The target is the UPF0102 protein FMM68_12145 from Clostridia, or possibly one domain of it.

Target sequence: MDTKQIGEFGERAAGKYLADKGYRIIRYNFRLKMGEVDIIAQKDSCIVFVEVKTRKNNLFGEPSEYVNRNKQMRIRKAAACYTDIINNDVRFDVIEVFYEQRGAEMAVKKINHIENAF

Starting 76-residue minibinder: MKYSKEEKKDYRFAYEILIEYYEYYDKLSEEKREFYSEFFSFLFAKLLKSPKNPKFYFKVLEEVFEEFIEEVEEEQ

Co-folded model of the target and the binder:
């Protein structure tokens, strides 16, 4: 499996998780020159900008669930350009998707949703 | 428009960013000057529309200004 396929699996898994929790998925892969957001979703009057981290296995929690400052700035810049936030609350979340590989297939092992991550 | 004491401080800070920007922007390439001029103008326009979450826009303004200053310093 290459990095692109792993990322796409993680984003699909995160999107399904959010939809199952009652979020409306607005957009995947919102990209601009100055920044990017993996998933834009909405719940009630809150627009939620989500960074997805896809991991094979991590028996020890790593600080990597936190988003470094440069990445936070890129996400915030992209969010500022999104047209529908002027009248909404905004929130920045991280979703960690832990997967396991079963031969040529991948399966979700665990999802960790960190609300208001930054 | 009626601003709280804290909001008045935030808007004054934004105005000071604008002053500092115009003092140094000519040290960048034309493309970068256009980018920052447009982005700052965009952020100020958002703030003038009384957004529900103005602190978010002030945060972005501050971060973009920090990037601008770093780029000016790198050009020297």
């Amino acid at each position: 499996m290459d990095t692109k396929q792993i990322g796409e699996f993680g984003e699909r898994a995160a999107g399904k998780y959010l939809a199952d929790k009652g979020y409306r998925i607005i957009r995947y892969n919102f990209r601009l020159k100055m920044g990017e957001v993996d998933i834009i979703a909405q719940k009630d009057s809150c627009i939620v900008f989500v960074e997805v981290k896809t991991r094979k296995n991590n028996l020890f929690g790593e600080p990597s669930e936190y988003v470094n400052r440069n990445k936070q700035m890129r996400i915030r810049k992209a969010a500022a350009c999104y047209t529908d936030i002027i009248n909404n609350d905004v929130r920045f979340d991280v979703i960690e998707v832990f997967y396991e590989q079963r031969g040529a297939e991948m399966a979700v092992k665990k999802i960790n949703h960190i609300e208001n991550a930054f | 428009m009626k601003y709280s004491k804290e909001e008045k401080k935030d808007y004054r800070f934004a105005y000071e960013i604008l002053i500092e920007y115009y003092e140094y922007y000519d040290k960048l390439s034309e493309e970068k000057r256009e980018f920052y001029s447009e982005f700052f103008s965009f952020l100020f326009a958002k703030l003038l529309k009384s957004p529900k979450n103005p602190k978010f826009y002030f945060k972005v303004l501050e971060e973009v200004f920090e990037e601008f200053i770093e780029e000016v310093e790198e050009e020297q």

The site centres on a helical stretch of the target, including M73, R76, K77, A80, C81, I85 and I86, flanked by K33 and M34 on one side and N88, D89 and F92 on the other. All structures and binding effects here are computed estimates that only experiments could confirm.

## Trial 1

The binder changes K to R at position 52, E to D at 63 and E to P at 67. Loop residue K52 pairs with target D89 and hydrogen-bonds to I86 through the backbone, while E63 and E67 in helix 3 pair with target R76 and K77. The variant ranks far lower and is dropped. No reliable pose emerges; proline may disrupt the helix, but its effect is not isolated.

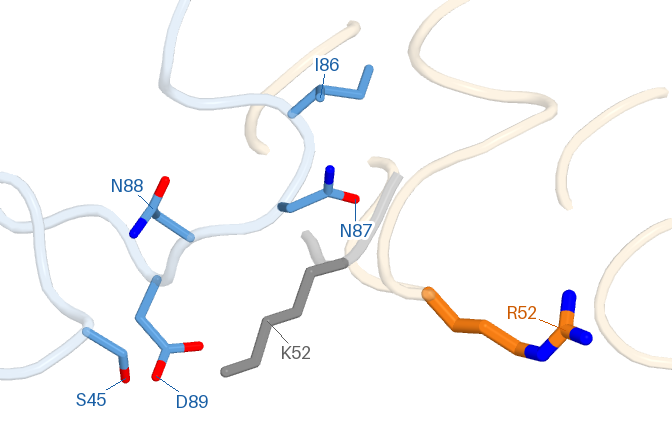
K to R at 52, overlaid on the earlier pose near target I86 and D89, with the old side chain gray, the new orange and target residues blue. Only one of the repeated predictions is pictured each time, with dashes for its possible hydrogen bonds; a bond that most other predictions lack is treated as absent in the text.

## Trial 2

The mutations are F to W at position 39, V to I at 60 and E to F at 67. F39 in helix 2 rests on target M34, K77 and C81, V60 touches R76, K77 and A80, and E67 pairs with K77. Predicted affinity is much lower, so the starting design stays. The complex cannot be modelled confidently, perhaps because larger side chains crowd the target helix.

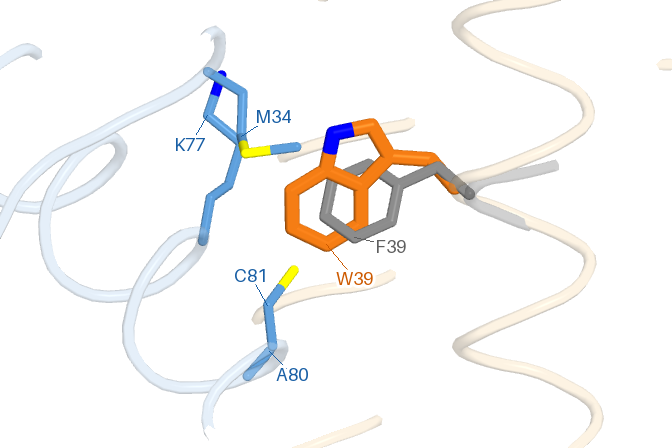
F to W at 39, overlaid on the earlier pose near target M34, K77 and C81.

## Trial 3

K to Q at position 46 replaces a helix 2 lysine lying against target I86. The modelled interface improves, making this the current lead. Glutamine keeps that contact, binder N53 gains a hydrogen bond to the N88 backbone, and binder F56 loses V90. A neutral side chain may sit more comfortably beside hydrophobic I86.

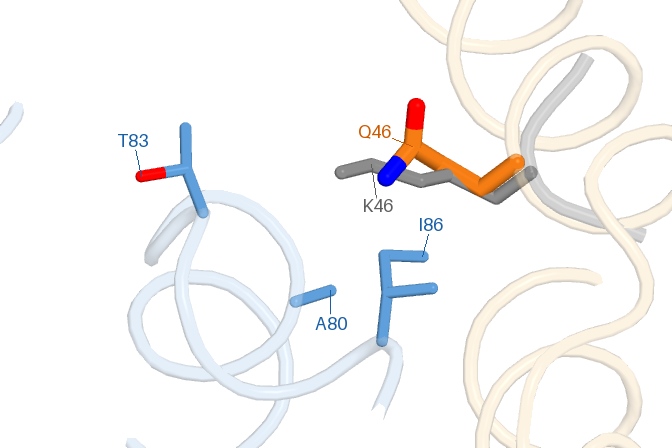
K to Q at 46, with target A80, T83 and I86.

## Trial 4

V to T at position 64 alters a helix 3 contact with target K77. The variant ranks higher and becomes the current lead. Threonine only grazes K77, so contacts do not explain the gain, though a small polar group may suit a charged neighbour.

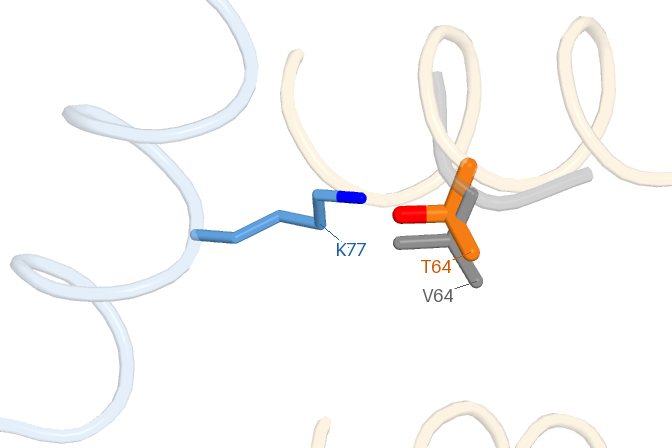
V to T at 64, with target K77.

## Trial 5

This trial combines K to L at position 52, F to Y at 56 and E to Q at 63. K52 and E63 pair with target D89 and R76, and F56 nestles among R76, A79, A80, I85 and F92. The combination is expected to hurt badly and is discarded. No dependable pose remains, plausibly because it removes paired charges and puts a hydroxyl into a largely hydrophobic patch.

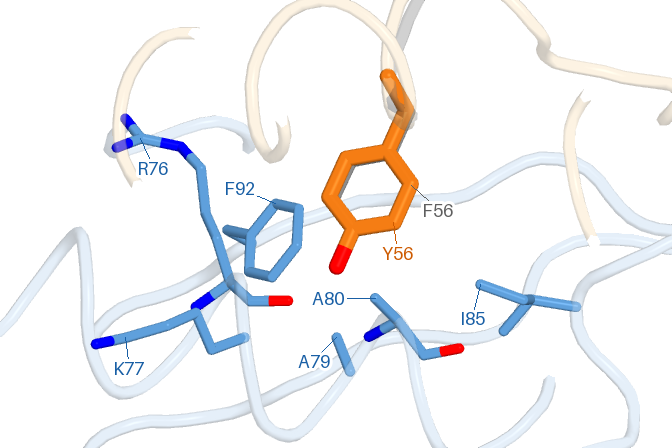
F to Y at 56, overlaid on the earlier pose near target A80, I85 and F92.

## Trial 6

E to H at position 7 changes a helix 1 residue with no lasting target contact. Predicted affinity is essentially unchanged, and the current lead stands. Histidine also stays clear of the target.

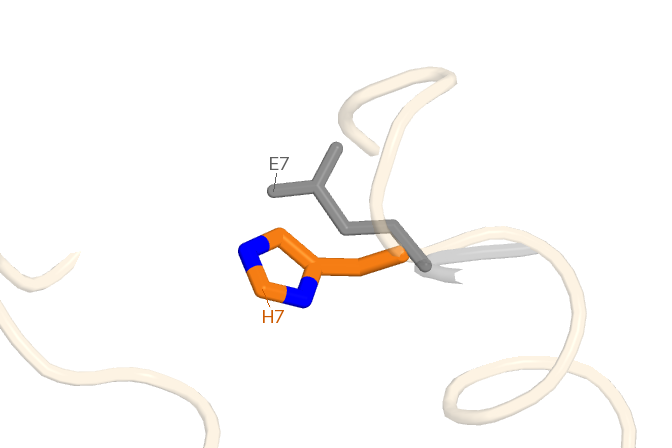
E to H at 7, with no target residue close enough to draw.

## Trial 7

E to D at position 70 shortens a helix 3 side chain that has no steady partner on the target. The ranking holds level, and the mutation is not kept. Aspartate preserves the charge and likewise finds no partner.

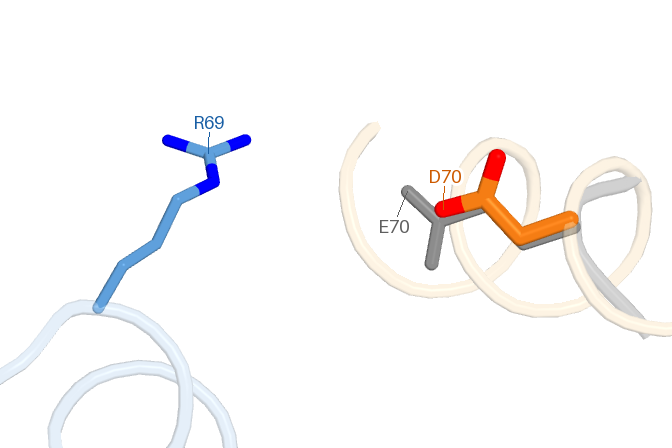
E to D at 70, with target R69.

## Trial 8

The mutations are E to Q at position 31, F to A at 35, K to R at 49 and F to Y at 56. E31 pairs with target K33, F35 rests on M34, K49 brushes I86, and F56 covers the patch around A80. The modelled interface deteriorates sharply, and none is kept.

Q31 loses K33, A35 shifts onto it, and R49 only skims the surface. Y56 hydrogen-bonds to the R76 backbone but loses A79, while binder E63 loses its R76 salt bridge. New contacts elsewhere apparently cannot offset these disturbances.

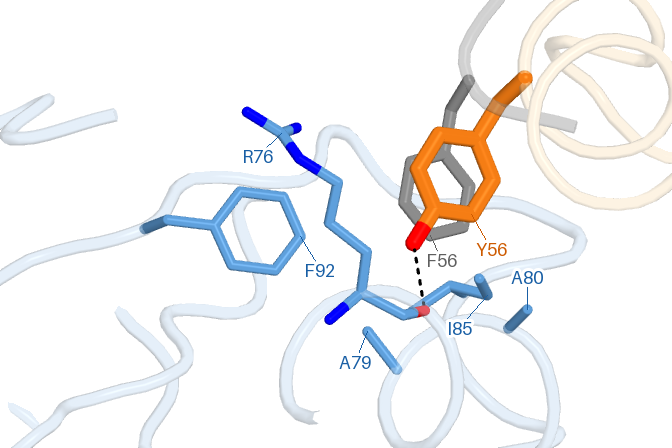
F to Y at 56, with target R76, A79, A80, I85 and F92.

## Trial 9

Here the binder takes E to N at position 31, F to H at 39, Q to L at 46 and K to L at 52. The old residues meet target K33, K77, I86 and D89, respectively. This variant ranks far below the current lead and is set aside. Its placement is uncertain; lost charge pairs and a more polar ring at 39 could both contribute.

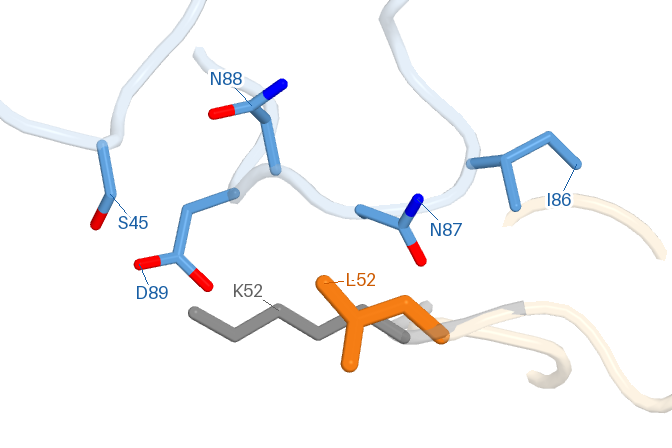
K to L at 52, overlaid on the earlier pose near target I86, N88 and D89.

## Trial 10

Helix 1 receives D to I at position 10, F to K at 13 and Y to L at 24, and helix 2 receives F to E at 35. Only F35 steadily touches the target, at M34. Predicted affinity is higher, and all are carried forward. E35 forms a salt bridge with target K33 while the others remain outside the interface. That pairing may help, but so might changes within the binder's fold.

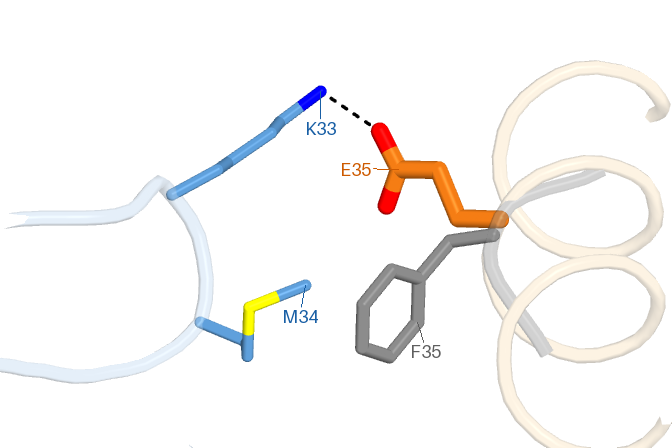
F to E at 35, with target K33 and M34.

## Trial 11

E to K at position 74 reverses a charge late in helix 3, where there is no stable target contact. Little effect is expected, so the current lead remains. Lysine makes no contact either, and binder E67 slips off M73 without evident cost.

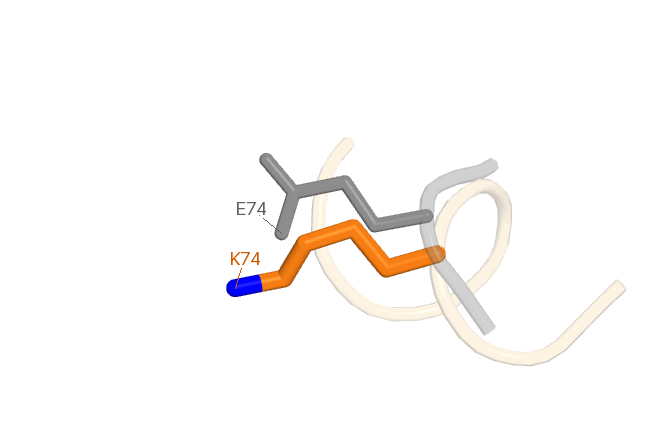
E to K at 74, with no target residue close enough to draw.

## Trial 12

The changes are Y to L at position 11, K to L at 49 and Y to I at 57. Y57 lies against target A80, I85 and I86; the others lack steady contacts. Together they rank higher and give the current lead.

L49 now meets I86, I57 keeps only I85, and L11 stays uninvolved. Binder E38 takes over the K33 salt bridge from E35, which joins binder Y36 against M34. Aliphatic side chains plausibly fit the target's isoleucines well, although no mutation earns sole credit.

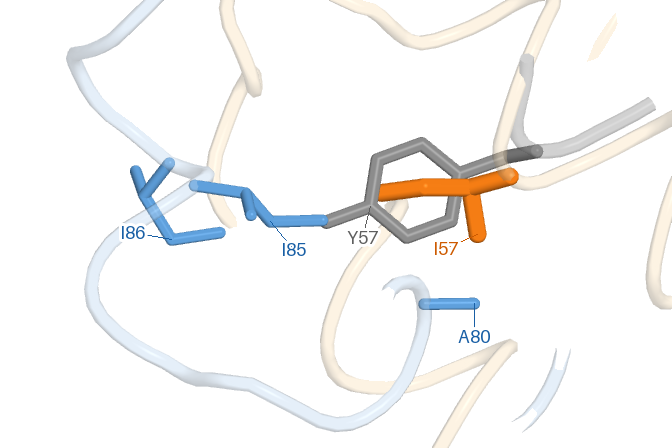
Y to I at 57, with target A80, I85 and I86.

## Trial 13

E to K at position 74 is tried on the updated lead, where E74 still lacks a target partner. Predicted affinity stays about the same, and glutamate is retained. Neither charge engages the target.

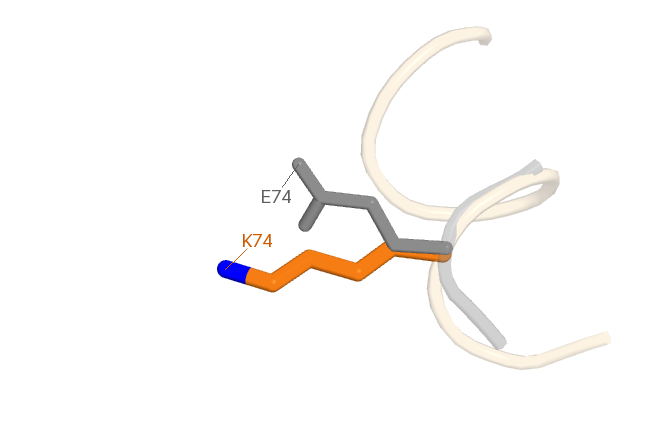
E to K at 74, again with no target residue near enough to draw.

## Trial 14

This variant carries Y to V at position 36, E to N at 38, S to N at 50 and E to A at 67. Y36 touches target M34, S50 grazes I86, and E38 and E67 pair with K33 and K77. A steep fall in predicted affinity leaves the current lead in place. No convincing pose is found, possibly because both target lysines lose these acidic partners.

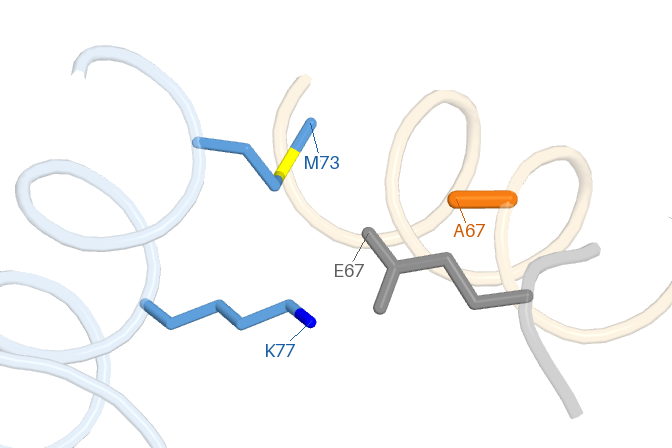
E to A at 67, with target M73 and K77.

## Trial 15

The mutations are E to M at position 35, F to M at 39 and T to E at 64. All the old residues touch target M34; E35 also meets K33, F39 meets K77 and C81, and T64 meets K77. The modelled interface deteriorates markedly, and the variant is dropped.

M39 preserves the ring's contacts and E64 pairs with K77, but positions 35, 36 and 64 all leave M34. The new salt bridge seems unable to repay that lost packing.

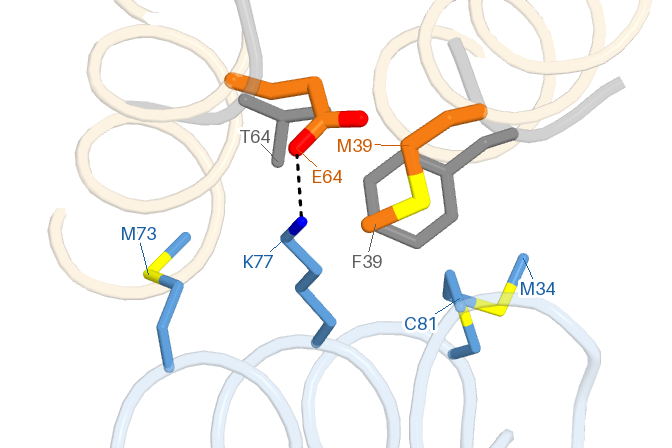
F to M at 39 and T to E at 64, with target M34, K77 and C81.

## Trial 16

The binder changes Q to D at position 46, K to R at 52, V to I at 60 and E to V at 67. Q46 hydrogen-bonds to the target's A80 backbone, K52 pairs with D89, V60 sits against A80, and E67 pairs with K77. The set ranks far lower and is not adopted. No trustworthy pose results. Aspartate cannot donate glutamine's hydrogen bond, one of several possible causes.

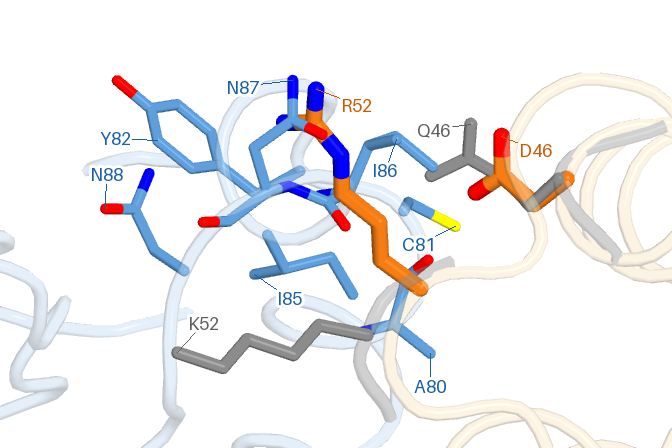
K to R at 52 and Q to D at 46, overlaid on the earlier pose near target A80, I86 and N88.

## What the target favors

The best design, from trial 12, also carries the mutations of trials 3, 4 and 10. It ranks far above the start and has a confidently predicted interface.

Final sequence: MKYSKEEKKILRKAYEILIEYYELYDKLSEEKREEYSEFFSFLFAQLLLSPKNPKFIFKVLEETFEEFIEEVEEEQ

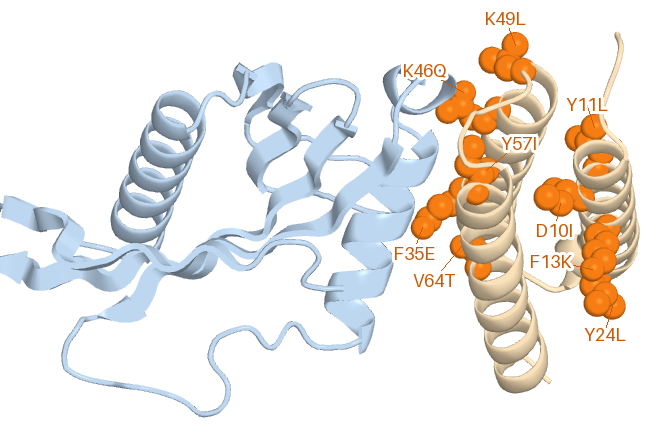
The final complex, with the target pale blue, the binder pale orange and side chains that differ from the start as orange spheres.

The predictions favor a hydrophobic centre: binder F39 against target M34, K77 and C81, F56 against A79, A80, I85 and F92, and compact V60 over A80. Aliphatic L49 and I57 meet target I86 and I85, while binder E35 and Y36 cover M34. Neutral glutamine at 46 and threonine at 64 have the clearest support, since each helps as a single mutation.

Around this centre, the models favor acidic E38 and E67 facing target K33 and K77, and K52 facing D89, with the binder's loop hydrogen-bonding to the target backbone. Substitutions tried at 7, 70 and 74 matter little. The predictions argue against uncovering M34, enlarging 39 or 60, adding a hydroxyl at 56, or replacing K52 or E67, although each of these warnings rests on mutations made in groups.